Client: A tryptophan on one strand of my target, Protein ApaG, lies against the last residue of my 67-residue minibinder.

The target sequence is: MFYQHTSHDITIRVEVDYVPPEDHGAETGTPRYVWAYHITLMNGGDETVQLKTRHWTIMDARGHVEYVNGPGVVGEAPILKPHQTYSYSSGCPLPTPSGSMSGYYMFEDEQGRPLKVIIPTFSLDLPNTRRTLN

The starting design is: EEEEEEEEAIKEIKELMKIIIFLNKLARENPEYGKEAKKLIVKTQLKILSLAPPYEELSEEVKSYFI

Here is the predicted structure of the unmutated complex.
Amino acid sequence: MFYQHTSHDITIRVEVDYVPPEDHGAETGTPRYVWAYHITLMNGGDETVQLKTRHWTIMDARGHVEYVNGPGVVGEAPILKPHQTYSYSSGCPLPTPSGSMSGYYMFEDEQGRPLKVIIPTFSLDLPNTRRTLN
Amino acid sequence: EEEEEEEEAIKEIKELMKIIIFLNKLARENPEYGKEAKKLIVKTQLKILSLAPPYEELSEEVKSYFI
């Protein structure tokens, strides 16, 4: 399953996996629930663009909202030539067993014009739980 | 004193950040290793968290490697 949205001929694809405690070993000071998300950036346009900043809205199951804004993604500010793709993965810890992420990237085109590229809202859910079957 | 311990933790965190960059490159260039690389990325990020203050107190630089 994946989420997808296209803005300015730039497509953002997101895939999400729950990371169970045995696979991440989180103990002290770490949220109880961790997801991995996998993002693919696809430049379907005819000009080179560069990702400059990321802007996340993260909500947990109790309605607590956190904002993350910063330069680049995982320490990089990728440049995408026409029809080029770039992918990265990162984790999202929550104190609740579900939540959501949404946001946008600010890209720049060859003239330095800002391009707001929407990240599709995606859910952070536990895999196939008893609650969904009862 | 405590200043030296803090500097060592920061150095370790920066080395772990380099590992995250490498693992992302590995996953991009080698689809057959992508699943394992992605798992290691998450484990590495949680190691950073264990060395640093609670997530809400993390600097934007450290948060950028985690989210």
């Amino acid at each position: 399953m994946f989420y997808q949205h296209t803005s300015h001929d730039i497509t953002i694809r997101v895939e999400v996996d729950y990371v169970p405690p045995e696979d991440h070993g989180a103990e002290t000071g770490t949220p109880r629930y961790v997801w991995a998300y996998h993002i693919t950036l696809m430049n379907g346009g005819d000009e080179t663009v560069q990702l400059k900043t990321r802007h996340w809205t993260i909500m947990d199951a109790r309605g607590h909202v956190e904002y993350v804004n910063g330069p680049g993604v995982v320490g990089e500010a990728p440049i995408l030539k026409p029809h080029q793709t770039y992918s990265y993965s990162s984790g999202c810890p929550l104190p609740t067993p579900s939540g959501s992420m949404s946001g946008y990237y600010m890209f720049e085109d060859e003239q330095g014009r800002p391009l707001k590229v929407i990240i599709p809202t995606f859910s952070l859910d536990l895999p196939n739980t008893r609650r969904t079957l009862n | 004193e405590e200043e030296e311990e803090e500097e060592e933790a920061i150095k370790e965190i920066k080395e772990l950040m380099k590992i995250i960059i490498f693992l992302n490159k590995l996953a991009r260039e080698n689809p057959e290793y992508g699943k394992e690389a992605k798992k290691l990325i998450v484990k590495t990020q949680l190691k950073i968290l264990s060395l640093a203050p609670p997530y809400e107190e993390l600097s934007e630089e450290v948060k950028s490697y985690f989210i």

Consultant: The structures and every effect on binding here are computed, not measured, and reflect how a structure prediction model judges the interface. Three binder helices meet a site made mostly of strands. Each step makes one edit to the reference, meaning the best design so far, and is compared with it.

Client: The first step is E60→D in helix 3, where the glutamate only grazes target R54, V68 and N69. Is the predicted effect on affinity positive, negative, or null?

Consultant: Null, so the reference stands. Aspartate keeps the charge but is one carbon shorter and makes no lasting contact. Those glancing touches probably contribute little.

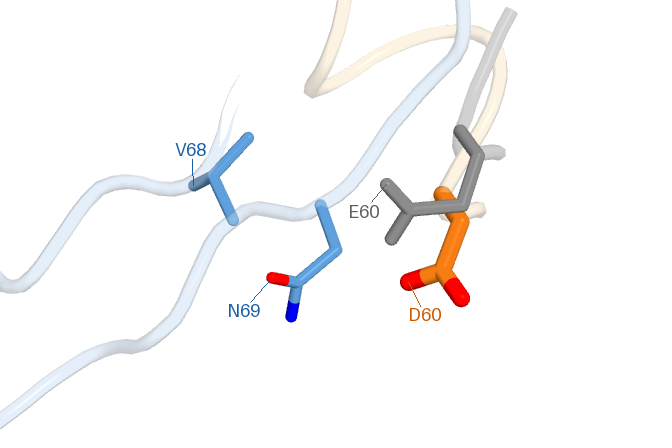
E60→D near target V68 and N69, with the old side chain gray, the new one orange and target residues blue. Throughout, dashed lines are the polar contacts of just the one model drawn; only those that persist from model to model count as bonds in the text.

Client: In helix 2, V42 rests against target V19 and A36. Does V42→K improve predicted binding?

Consultant: No, it is a regression, and valine stays. The lysine variant cannot be placed with confidence, so there are no new contacts to interpret. A long, charged side chain plausibly suits this small nonpolar patch poorly.

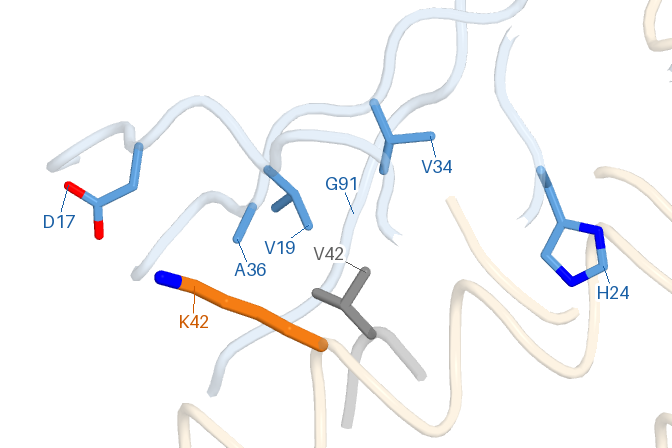
V42→K with target D17, V19, H24, V34, A36 and G91.

Client: Binder K38, also in helix 2, lies against target H38 and S89. My supervisor asks whether the K38→Q version is expected to bind better than the reference.

Consultant: Yes, it is predicted to be a far better binder and becomes the reference. Glutamine settles against target A36, while binder K35 and K39 gain salt bridges to target D17 and D23, respectively. Removing the positive charge here may let the helix seat so that its other lysines reach those acids.

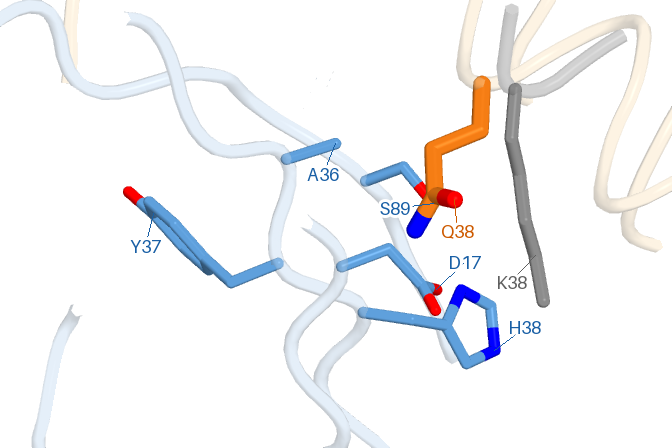
K38→Q among target D17, A36, Y37, H38 and S89.

Client: S64 in helix 3 shares a backbone-to-backbone hydrogen bond with target V74. Is the modelled effect of S64→Y positive, negative, or null?

Consultant: Null, and serine stays. Tyrosine leans on target P71 in place of that bond, and binder I67 loses contact with the tryptophan, target W56. The new packing may simply offset the losses.

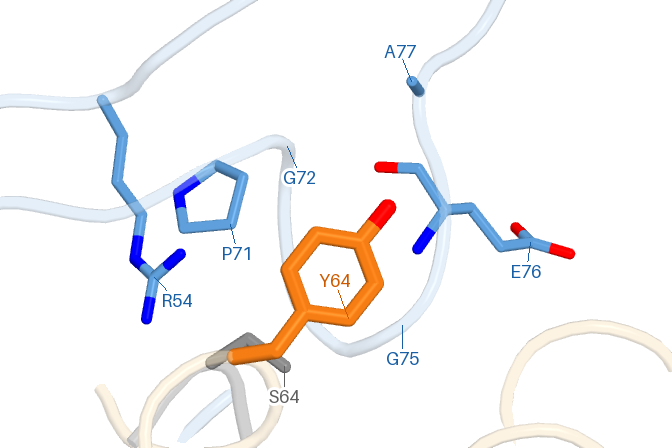
S64→Y near target R54, P71, G72 and G75.

Client: Q45 in helix 2 hydrogen-bonds to target S90 and the backbone of target G91. Does Q45→R represent an improvement?

Consultant: No, a predicted regression, so it is dropped. Arginine keeps the bond to S90 but loses the one to G91, and binder K39 parts from target D23. Glutamine's amide can both donate and accept hydrogen bonds, and it likely fits this spot in a way the longer, donor-only arginine side chain cannot.

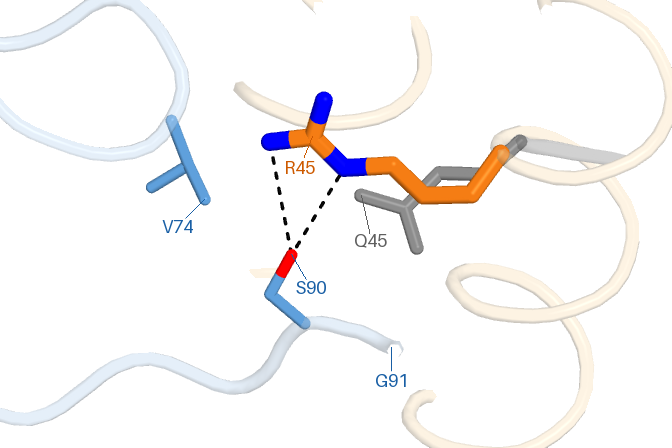
Q45→R beside target V74, S90 and G91.

Client: R28 in helix 1 forms a salt bridge with target E76, lies against target Y86 and S87, and hydrogen-bonds to Y86 and the S87 backbone. Is the R28→A version a better binder than the reference?

Consultant: No, it is predicted to be poorer, and arginine stays. Alanine holds no steady contact with the target. The likely cost is the whole network, which draws on arginine's reach, charge and several hydrogen-bond donors.

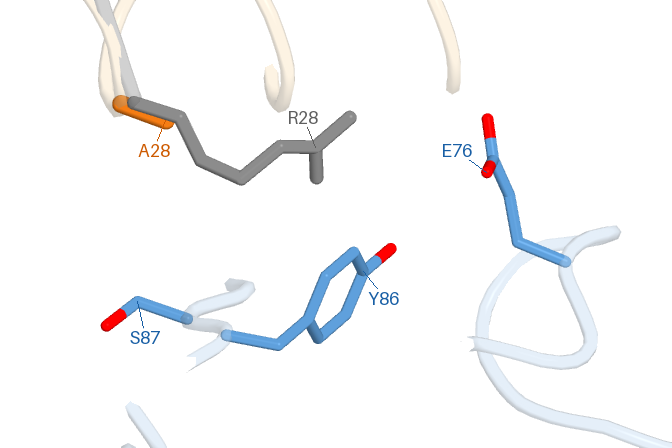
R28→A with target E76, Y86 and S87.

Client: L49 in helix 2 just brushes target P31. Does L49→I raise predicted affinity, lower it, or leave it alone?

Consultant: It leaves it about the same, so leucine stays. Isoleucine makes no persistent contact. Elsewhere, binder L46 meets target P93, and binder Y55 and S64 bond to the backbones of target N69 and G75, while binder I67 leaves target W56. These shifts appear to add up to little.

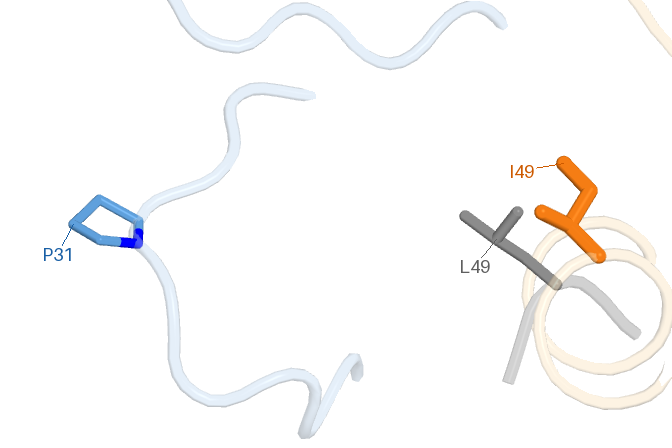
L49→I next to target P31.

Client: In the current reference, binder E60 rests on target P71. Does E60→N improve binding?

Consultant: No, predicted binding is neither better nor worse, and the edit is set aside. Asparagine only skims target N69, and binder K43 loses contact with target H24. The negative charge here seems dispensable.

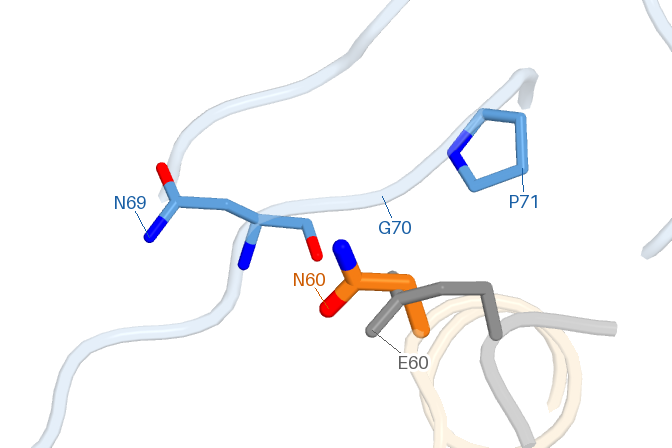
E60→N near target N69, G70 and P71.

Client: The next step repeats E60→D, now with binder Q38 in place and the glutamate against target P71. Is this version the better binder?

Consultant: No, the two are on par in the prediction, and glutamate stays. Aspartate, like asparagine, just reaches target N69. Both shorter residues give up P71 without evident cost, suggesting that this position is peripheral.

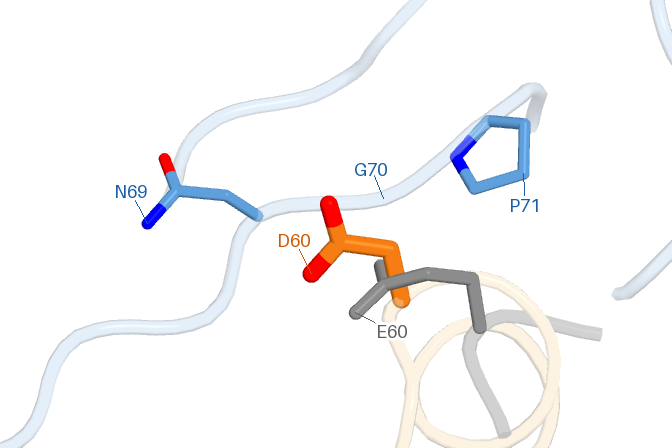
E60→D near target N69, G70 and P71.

Client: L46 in helix 2 sits against target H24, P31 and V34. Is the computed effect of L46→M positive, negative, or null?

Consultant: Null, so leucine remains. Methionine keeps target H24 and V34 and trades P31 for A26 and P93, while binder K39 loses its salt bridge to target D23. One flexible nonpolar side chain apparently covers this surface about as well as another.

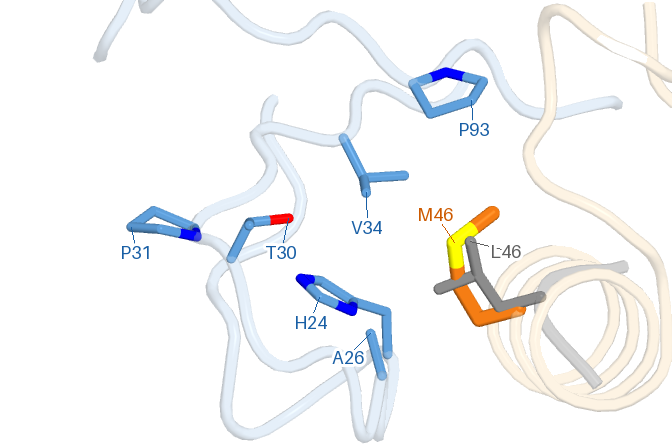
L46→M among target H24, A26, P31, V34 and P93.

Client: K63 in helix 3 hydrogen-bonds through its backbone to target R54. Does K63→Q represent an improvement?

Consultant: No, modelled binding is much the same, and lysine stays. Glutamine makes the same bond, and binder I67 swaps target W56 for P93. A bond made by the main chain probably depends little on the side chain.

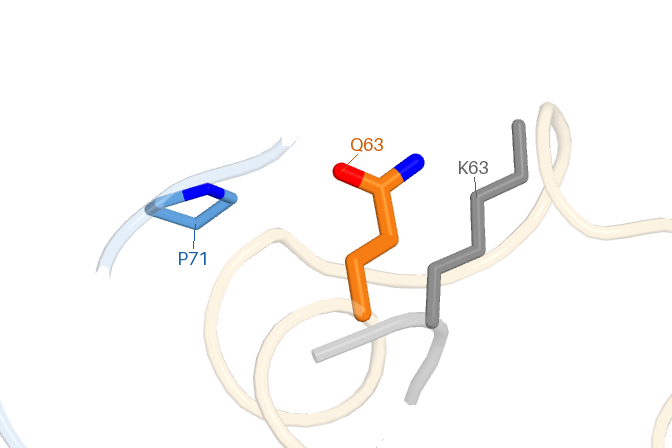
K63→Q near target P71.

Client: Binder F66, in helix 3, makes only faint contact with target S90 and G91. Is the F66→L version a better binder than the reference?

Consultant: Yes, it is predicted to bind better and is carried forward. Leucine only grazes target S90, G91 and P93, and binder I67 loses target W56, so the contacts do not explain the gain. A smaller side chain might let the end of the helix settle more easily.

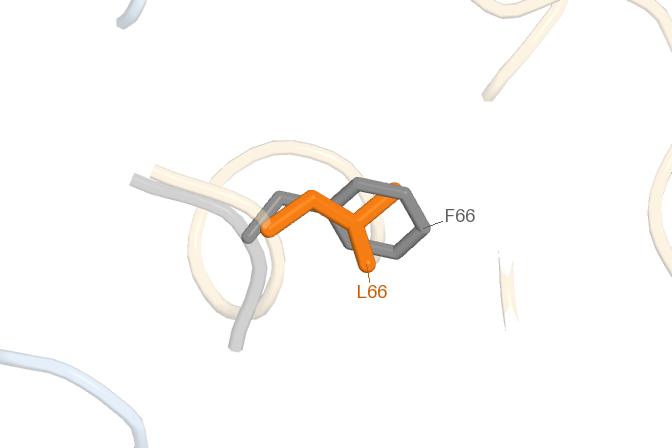
F66→L, with no target residue close enough to be drawn.

Client: Binder Q38 now lies against target A36 and S89. Is Q38→F expected to help affinity, hurt it, or do neither?

Consultant: Neither, so glutamine stays. The ring spreads over target D17, V19, A36 and H38. Binder V42 shifts from target A36 to V19, and the backbone of binder I67 bonds to target S90, but binder K35 loses its bridge to target D17 and binder I41 leaves target S89. With two such different neutral residues faring alike, the earlier gain may owe most to removing lysine.

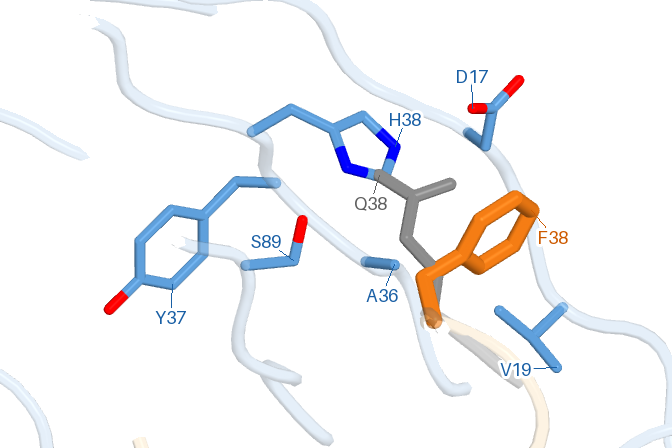
Q38→F among target D17, V19, A36, H38 and S89.

Client: Binder G34, in helix 2, has no lasting contact with the target. Does G34→L improve binding?

Consultant: Yes, it is a predicted improvement and joins the reference. Leucine reaches target H38, and binder V42 gains contact with target V19 and H24. Leucine adds nonpolar surface and also favors a helix more than glycine does, so either property could contribute.

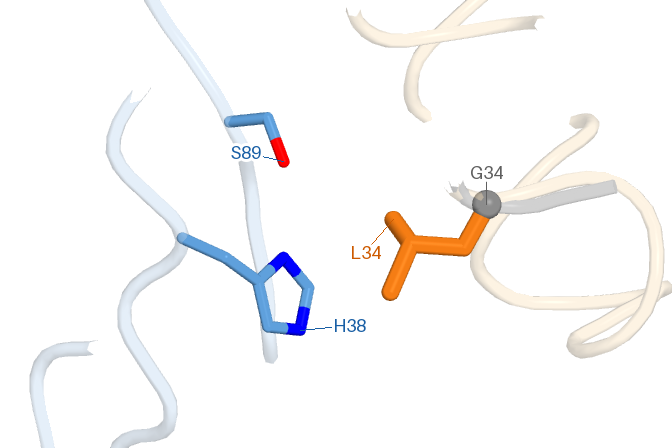
G34→L beside target H38 and S89.

Client: Binder L46 now touches target H24 and V34. Is the predicted effect of L46→E positive, negative, or null?

Consultant: Null, and leucine is kept. Glutamate lies against target H24 and A26 and forms a salt bridge with target R32, while binder I67 loses target V68. The bridge may make up for lost nonpolar packing, which would explain why an acid does as well here as leucine or methionine.

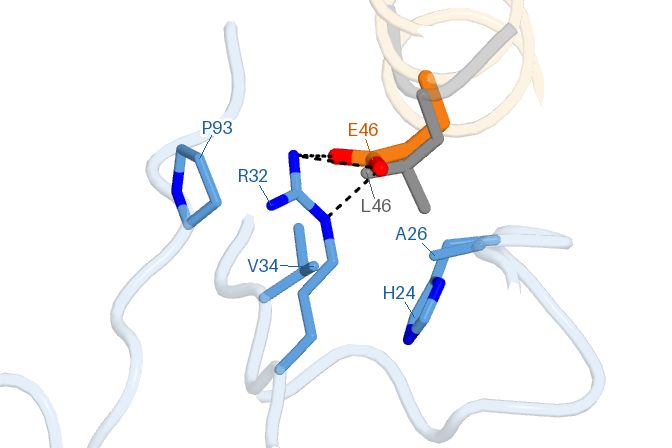
L46→E among target H24, A26, R32, V34 and P93.

Client: S59 sits in a binder loop and does not steadily touch the target. Is the S59→Y version the better binder?

Consultant: No, they are predicted to be on par, and serine stays. Tyrosine finds no stable partner either, so its extra bulk presumably falls outside the interface.

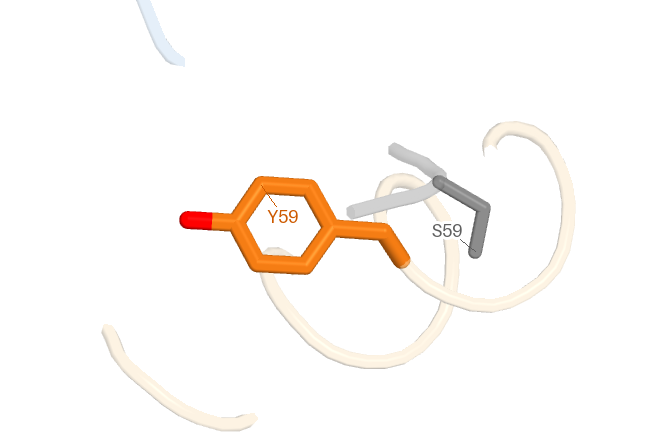
S59→Y, with no target residue near enough to be drawn.

Client: Y65 in helix 3 rests on target V74 and G75. Does Y65→D represent an improvement?

Consultant: No, the prediction is a regression, and tyrosine stays. Aspartate only brushes target R54 and P71, and binder I21 also loses contact with target G75. A broad ring likely covers this uncharged stretch of loop in a way a short acid cannot.

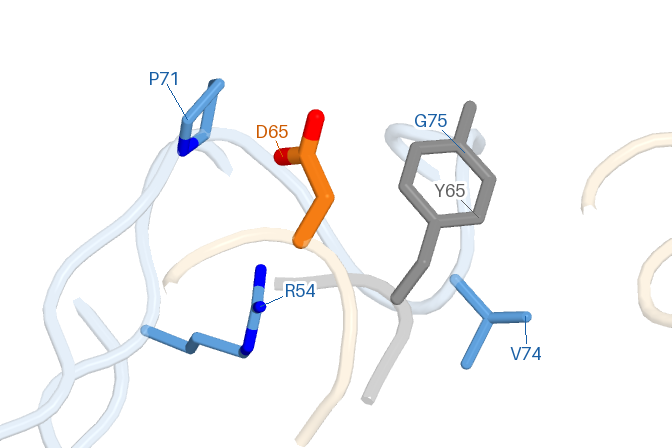
Y65→D near target R54, P71, V74 and G75.

Client: Binder E36, in helix 2, makes no consistent target contact. Is the computed effect of E36→K positive, negative, or null?

Consultant: Null, so the reference is unchanged. Lysine does not engage the target either, which probably explains why reversing the charge matters so little.

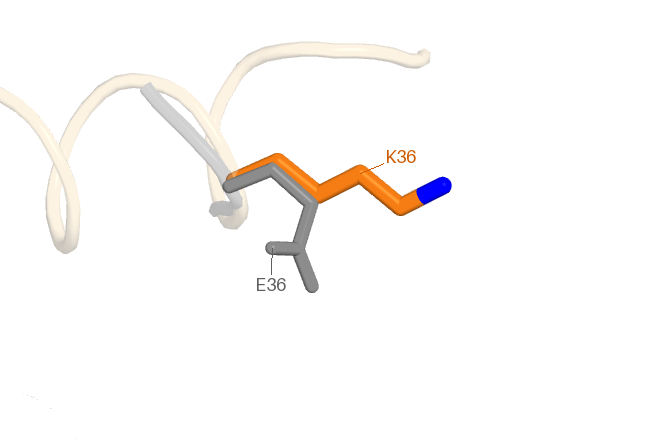
E36→K, with no target residue close enough to be drawn.

Client: Which design comes out best overall?

Consultant: The one carrying K38→Q, F66→L and G34→L. It is predicted to bind far better than the starting design, and its interface is modelled with confidence.

Its sequence is: EEEEEEEEAIKEIKELMKIIIFLNKLARENPEYLKEAQKLIVKTQLKILSLAPPYEELSEEVKSYLI

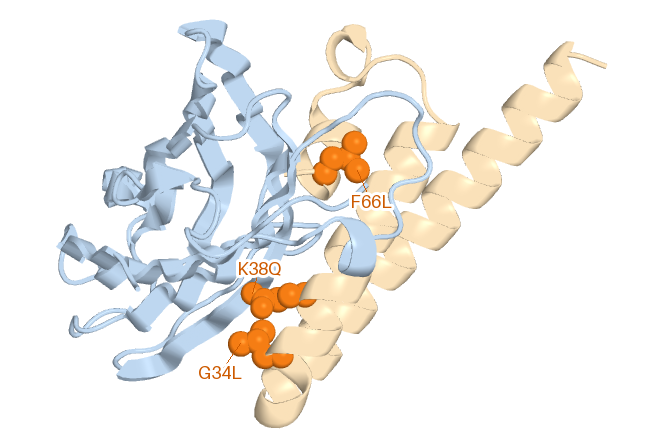
The whole final complex, with the target pale blue, the binder pale orange and the side chains that differ from the start as orange spheres.

Client: What does this target want from a binder?

Consultant: The predictions favor keeping four binder side chains: an arginine at 28 for target E76, Y86 and S87; a compact nonpolar residue at 42 for target V19 and A36; a glutamine at 45 for target S90 and G91; and an aromatic ring at 65 for target V74 and G75. Each rests on a single replacement, so gentler substitutions remain open.

They also favor a neutral residue at binder position 38, either glutamine or phenylalanine, with binder K35 and K39 near target D17 and D23. Leucine is preferred to glycine at binder position 34, where it meets target H38, and to phenylalanine at 66, for reasons that remain unclear.

Binder position 46 accepts leucine, methionine or glutamate, and the edits at 36, 49, 59, 60, 63 and 64 make little predicted difference. What the predictions disfavor is a positive charge at binder position 38, 42 or 45, cutting back the arginine at 28, or replacing the ring at 65 with a short acid.